How can one small helical protein satisfy both an oily surface and a charged one? This site on a YkuD domain-containing protein offers helices bearing leucine and phenylalanine, several arginines, and strands where tryptophan lies among polar side chains.

Target sequence: MGEIAGELMTLFADGFLRRLHVARTRRRLAAGRPVRVPCSARSDRPGWQRAYVNGRLHITPGAAVVGFGSRVVGHNELAAGGSFHEPEPDTWYSQDWAATTYRPPGGGLPVHLQVDSRYLPLVQAALTDPGPFGKADPTGFGIRPGCVRLVSRE

Starting minibinder, 64 residues: LRFIIRFMKRFLRRLRRRLPQYSSFIDELLSILDDEEDDPLDRIGAFLFNFSRFLENPEAYADQ

Co-folded model of the target and the binder:
Amino acid sequence: MGEIAGELMTLFADGFLRRLHVARTRRRLAAGRPVRVPCSARSDRPGWQRAYVNGRLHITPGAAVVGFGSRVVGHNELAAGGSFHEPEPDTWYSQDWAATTYRPPGGGLPVHLQVDSRYLPLVQAALTDPGPFGKADPTGFGIRPGCVRLVSRE
Amino acid sequence: LRFIIRFMKRFLRRLRRRLPQYSSFIDELLSILDDEEDDPLDRIGAFLFNFSRFLENPEAYADQ
């Protein structure tokens, strides 16, 4: 019992490993290299699960598609270049998670995403036209008023 | 990083013995960590995300 609690403290102390993974992901995206971003996703699209499943987004900067892989669903693809919108109603609240709704270009049913809040601007930049936000201040990067609800610590 | 993955796997095996109702989820995490074709830090990142989601809502991950 005490050993399990001690091991949890070791794995999650100060969030160092999580921050390291986010930082490496940011550097790889800036270099145009493929990344795997952990996230939960659900969708009413054919081939997707209607309940949230955990998986990873497979993003290559500049690619026309992004993949979502999970052991439950296998591999699904989304067209890049869509838009981000308000999360589902009554979306869970957490200091470390952000939620949003992604609508691929050309219509079709959206995909609902929950990701570590540090990844969200990176995901938004990779899935939309980089436009004026591609090299802009990270605080305003990839977030549009009314389209994304950020989960904040309160 | 290989030492951290070995530690995580040992932790998961011990947890599986203590909490057998989550065996399917824990086996899924072990599979993520065992994927030798995946970069070690990406494996660690996936583990931390999935386990954090589990800690916030364990009931969603119980075996049926």

Every structure and outcome here reflects a computer model's view of the interface, with nothing measured in a laboratory. Each trial makes substitutions in the incumbent, the best binder so far, and they carry forward only if the variant replaces it.

## Trial 1: position 48

Leu48, in binder helix 3, rests against target Phe12 and Leu17. Is the Leu48Trp variant predicted to bind less or more avidly than the incumbent?

Result: Less avidly. Tryptophan keeps target Phe12 and trades Leu17 for Arg18, while binder helix 1 loses contacts. The bulky ring may disturb neighboring packing.

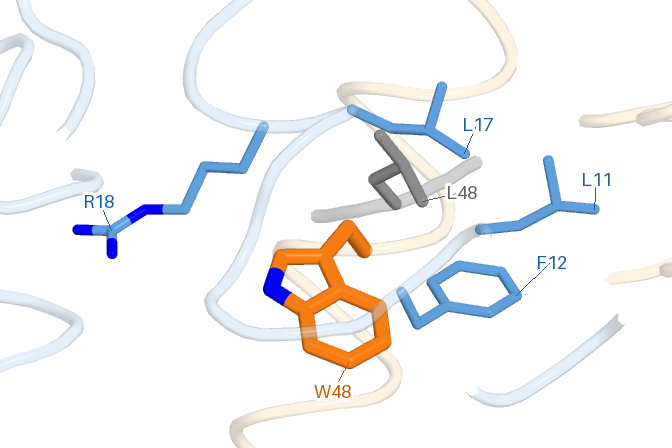
Leu48Trp near target Phe12, Leu17 and Arg18, with the old side chain gray, the new one orange and target residues blue. These views use one predicted model apiece and draw its polar contacts as dashes; the discussion ignores those that don't recur across predictions.

## Trial 2: position 49

Binder Phe49, in helix 3, nestles among target Pro38, Cys39, Ser40, Asn54 and Trp97. Is Phe49Val positive, negative or null for predicted affinity?

Result: Strongly negative, most likely. The model finds no reliable placement for the binder. Valine is probably too small to fill the ring's space.

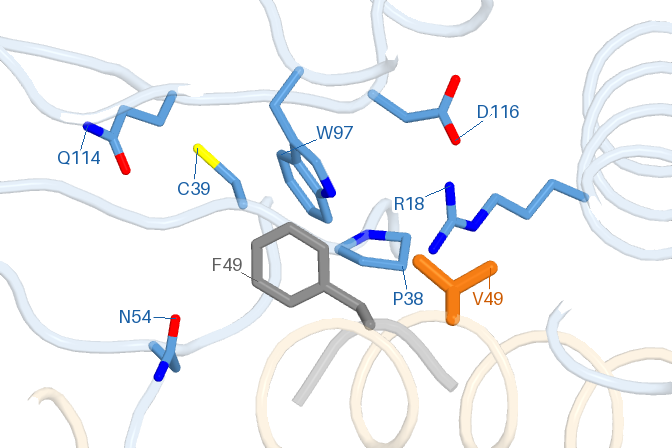
Phe49Val among target Pro38, Cys39, Asn54 and Trp97.

## Trial 3: position 53

From binder helix 3, Arg53 hydrogen-bonds to target Ser40 and Gln114 and leans on Trp92 and Trp97. True or false: the Arg53Ser variant is expected to bind less tightly?

Result: True, far less tightly. No convincing complex emerges, presumably because serine lacks the reach for those partners.

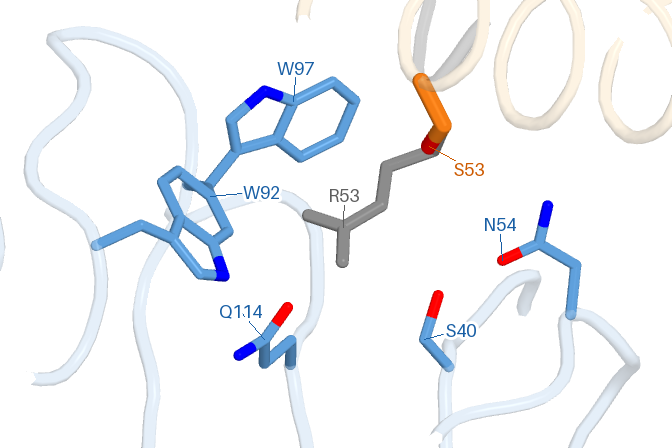
Arg53Ser, overlaid on the earlier pose, with target Ser40, Trp92, Trp97 and Gln114.

## Trial 4: position 7

Phe7, in binder helix 1, touches target Glu7, Thr10 and Leu11. Does Phe7Trp hurt predicted binding?

Result: Yes, it hurts. Tryptophan finds no lasting partner, and binder Tyr61 loses its hydrogen bond to target Asn54. The larger ring may fit this surface poorly.

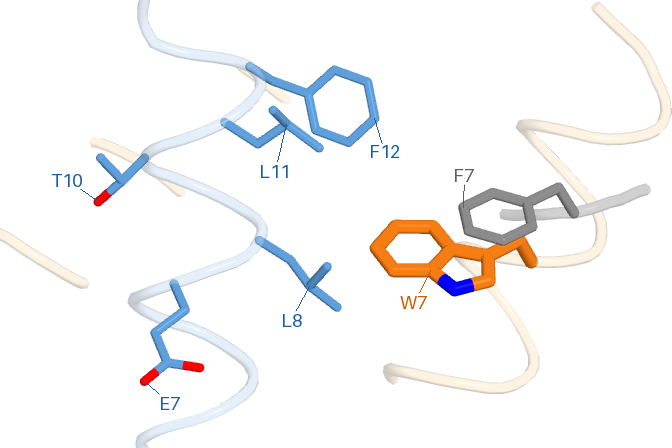
Phe7Trp beside target Glu7, Thr10 and Leu11.

## Trial 5: position 42

Asp42, early in binder helix 3, hydrogen-bonds to target His21 and forms a salt bridge with Arg24. Would you expect Asp42Thr to make binding less or more avid?

Result: Far less avid in the prediction, with the binder's placement uncertain. Neutral threonine cannot form the salt bridge, a likely cause.

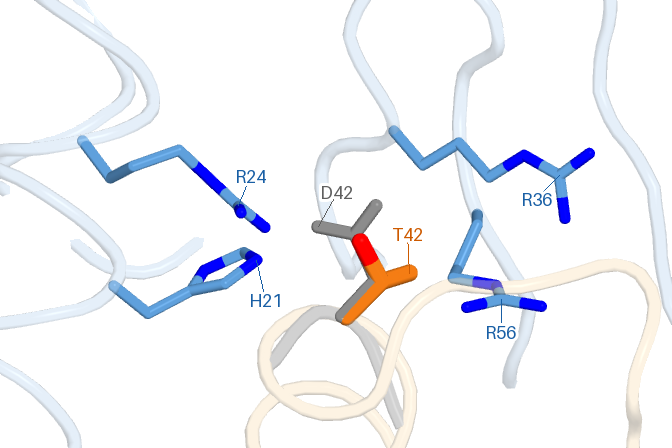
Asp42Thr, overlaid on the earlier pose, with target His21 and Arg24.

## Trial 6: positions 8, 42, 47 and 61

Binder Met8 and Phe47 touch target Leu11, binder Asp42 holds target His21 and Arg24, and the binder's loop residue Tyr61 bonds to target Asn54. How would you rate Met8Val + Asp42Ser + Phe47Tyr + Tyr61His for predicted affinity?

Result: Strongly negative, most likely, and no dependable arrangement appears. Losing the acid at 42 could suffice, but the four effects cannot be separated.

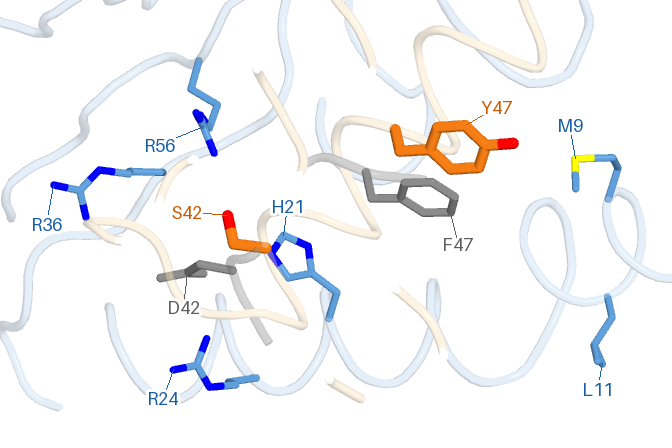
Asp42Ser + Phe47Tyr with target Leu11, His21 and Arg24.

## Trial 7: position 46

Ala46, in binder helix 3, sits against target Arg56. True or false: Ala46Asp loosens modelled binding?

Result: True, greatly. Despite the prospect of pairing opposite charges, the model cannot place the binder with confidence. Perhaps the space is too tight for a carboxylate, which is costly to strip of water.

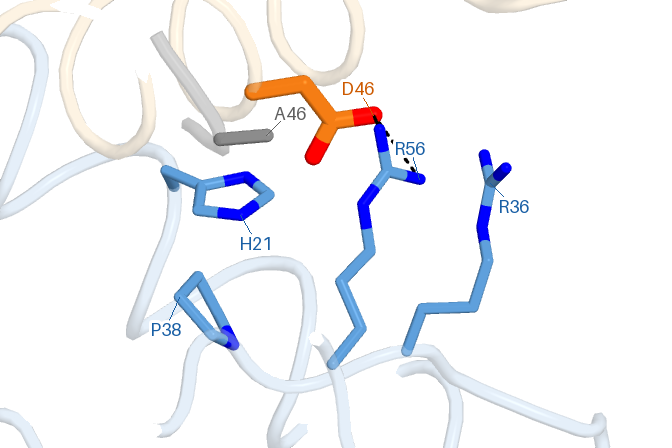
Ala46Asp near target Pro38 and Arg56.

## Trial 8: position 41

Leu41, in binder helix 3, fits against target Leu20, His21 and Arg24. Does Leu41Ile hurt predicted binding?

Result: Yes, badly. Isoleucine keeps target His21 and Arg24 but misses Leu20, and binder Ala46 and Tyr61 lose contacts. Since these side chains are isomers, the position of the branch probably matters.

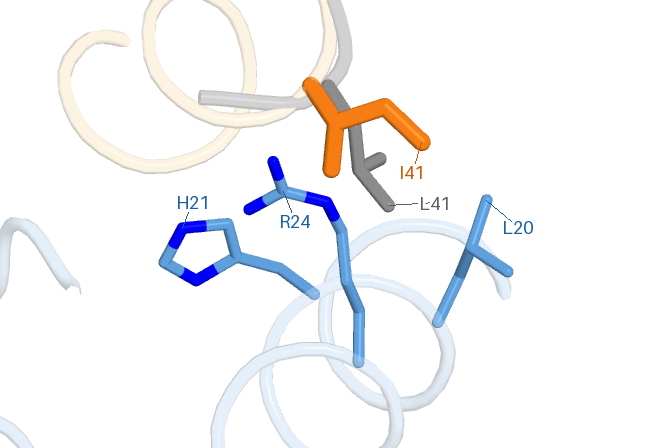
Leu41Ile beside target Leu20, His21 and Arg24.

## Trial 9: position 45

Gly45, in binder helix 3, only grazes target His21 and Pro38. Is the Gly45Ala variant predicted to bind less or more avidly?

Result: More avidly, and it becomes the incumbent. Alanine presses on target His21, and binder Ser52 gains a hydrogen bond to target Arg18, though some packing elsewhere lapses. The methyl group plausibly fills a gap and steadies the helix.

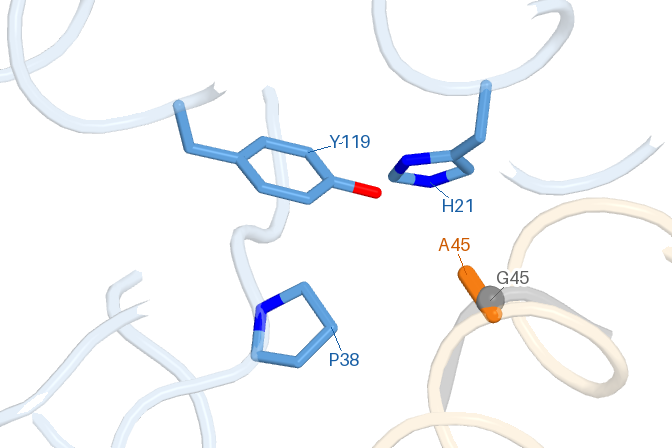
Gly45Ala with target His21, Pro38 and Tyr119.

## Trial 10: positions 4, 15, 42 and 48

In binder helix 1, Leu15 has no steady partner and Ile4 touches target Leu17. Binder Asp42 holds target His21 and Arg24, while binder Leu48 makes a backbone hydrogen bond with target Arg18. Is Ile4Val + Leu15Phe + Asp42Pro + Leu48His positive, negative or null for computed affinity?

Result: Strongly negative, most likely, with no trustworthy pose. Proline removes the acid and may distort the helix, although any of the substitutions could contribute.

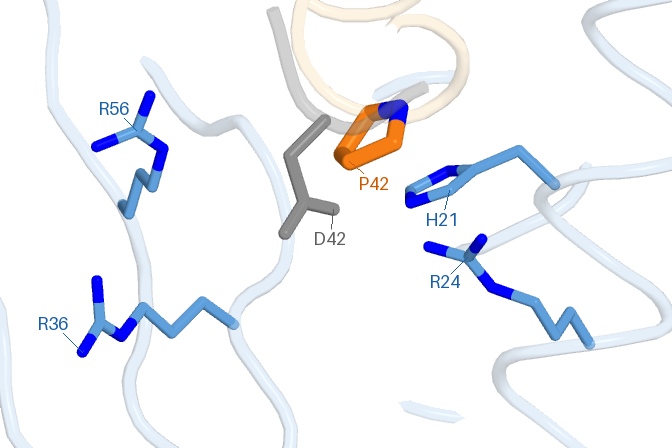
Asp42Pro near target His21 and Arg24.

## Trial 11: position 49

Binder Phe49 still lies among target Pro38, Cys39, Ser40, Asn54 and Trp97. True or false: the Phe49Trp variant is predicted to bind less tightly?

Result: False; it is predicted to bind more tightly and becomes the incumbent. Tryptophan extends to target Gln114, Val115 and Asp116, and hydrogen-bonds to Ser40 and the Cys39 backbone. Together with the valine result, this suggests a pocket suited to a large aromatic ring.

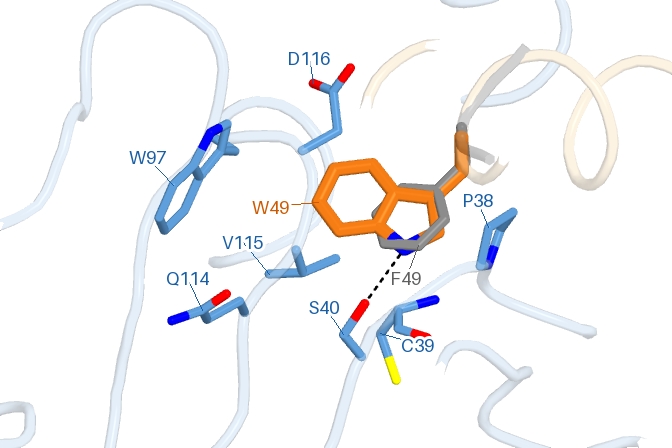
Phe49Trp among target Cys39, Ser40, Trp97, Gln114, Val115 and Asp116.

## Trial 12: positions 31, 43, 45 and 46

Ser31, in binder helix 2, makes a backbone hydrogen bond with target Arg71. Binder Arg43 lacks a steady partner, Ala45 meets target His21, and Ala46 brushes target Pro38 and Arg56. Does Ser31Ala + Arg43Gln + Ala45Met + Ala46Asp hurt predicted binding?

Result: Yes, severely. Methionine touches target Leu17, Arg18 and His21, and aspartate pairs with Arg56, but binder Ile4 and Ile44 lose target Leu17. Crowding is a possible cause, consistent with Ala46Asp alone, though this trial isolates nothing.

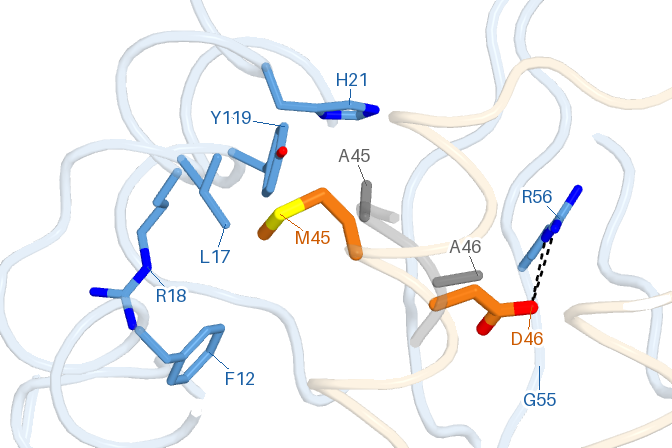
Ala45Met + Ala46Asp with target Leu17, Arg18, His21 and Arg56.

## Trial 13: positions 42, 48, 51 and 56

Along binder helix 3, Asp42 holds target His21 and Arg24, Leu48 skims target Leu17 and Arg18, Phe51 touches target Leu8, and Glu56 meets target Trp97. Should Asp42Glu + Leu48Gln + Phe51Tyr + Glu56Ala make modelled binding less or more avid?

Result: More avid, and all four carry forward. Glutamate keeps aspartate's partners and adds a salt bridge to target Arg56. Glutamine touches target Phe12, tyrosine keeps Leu8, and alanine meets Trp92 and Trp97. The longer acid may help, but no substitution can be credited alone.

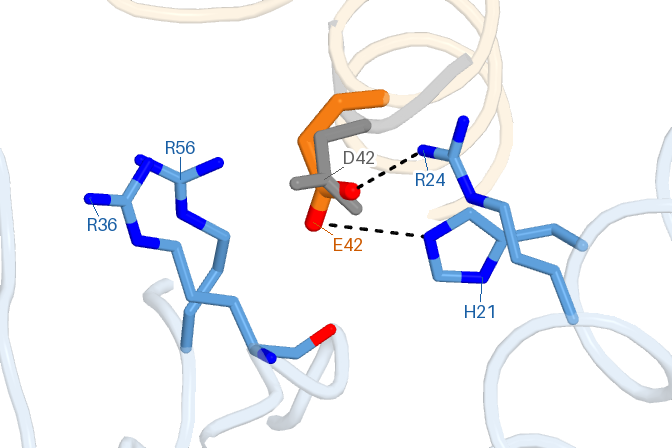
Asp42Glu with target His21, Arg24 and Arg56.

## Trial 14: position 41

Binder Leu41 remains against target Leu20, His21 and Arg24. How would you rate Leu41Glu for predicted affinity?

Result: Strongly negative, most likely. Glutamate forms a salt bridge with target Arg24 but gives up leucine's packing. As with isoleucine, the loss of a close nonpolar fit seems costly.

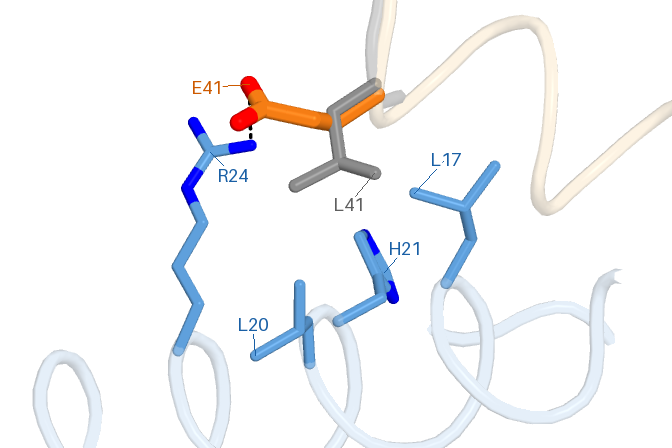
Leu41Glu beside target Leu20, His21 and Arg24.

## Trial 15: position 53

Binder Arg53 hydrogen-bonds to target Ser40 and Gln114 and now lies against Asn54 and Trp97. True or false: Arg53Tyr weakens predicted binding?

Result: True. Tyrosine touches the same partners and still bonds to target Gln114, but loses the Ser40 hydrogen bond. Arginine's long reach and multiple donors may suit this spot better than tyrosine or serine does.

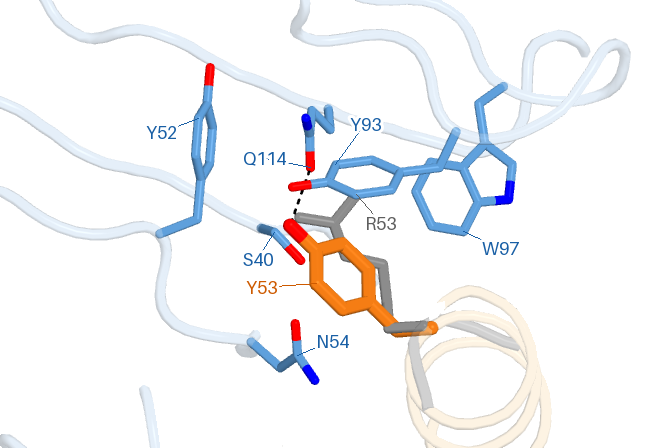
Arg53Tyr among target Ser40, Asn54, Trp97 and Gln114.

## Trial 16: position 31

Binder Ser31 now scarcely reaches target Arg71. Does Ser31Glu hurt predicted binding?

Result: No, it is essentially unchanged, and the incumbent stays. Glutamate pairs with target Arg71, while binder Phe47 and Gln48 lose target Phe12. These changes may cancel, or a salt bridge to a loop may be worth little.

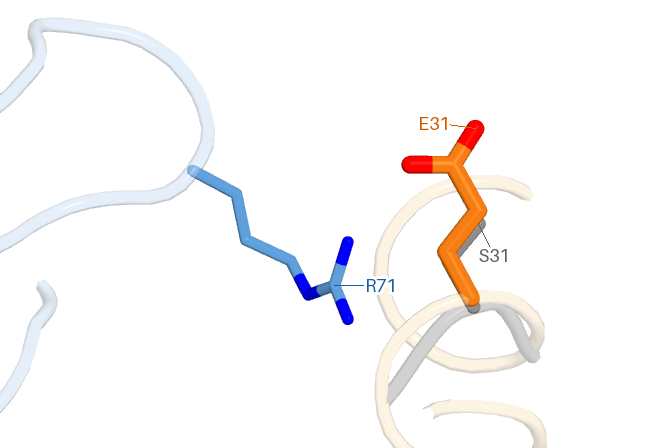
Ser31Glu beside target Arg71.

## What the target wants

The best design carries Asp42Glu + Gly45Ala + Leu48Gln + Phe49Trp + Phe51Tyr + Glu56Ala. It is predicted to bind far better than the start, with a confidently modelled interface.

Final sequence: LRFIIRFMKRFLRRLRRRLPQYSSFIDELLSILDDEEDDPLERIAAFQWNYSRFLANPEAYADQ

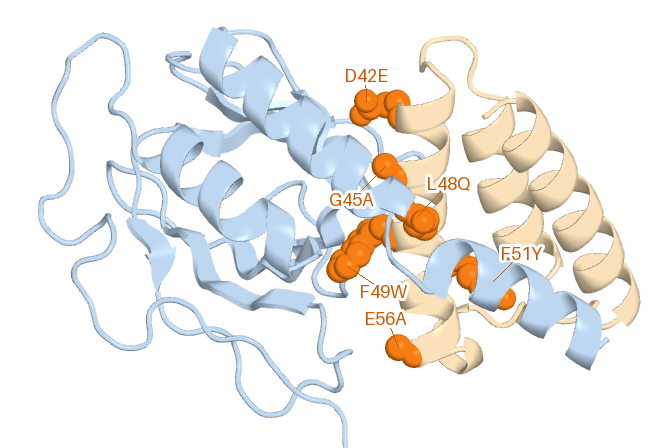
The final complex, with the target pale blue, the binder pale orange and the substituted side chains as orange spheres.

The predictions favor an interface carried by binder helix 3. They prefer leucine at 41 against target Leu20, an acid at 42 facing target His21 and Arg24, and small alanines at 45 and 46. Farther along, they favor tryptophan at 49 against the target's strands and arginine at 53 bonding to target Ser40 and Gln114. Binder Glu42, Gln48, Tyr51 and Ala56 are supported only as a group.

They disfavor tryptophan at binder positions 7 and 48, small side chains at 49 and 53, and loss of the charge at 42. They also disfavor acids at 41 and 46, where a close fit appears to matter more than a new salt bridge.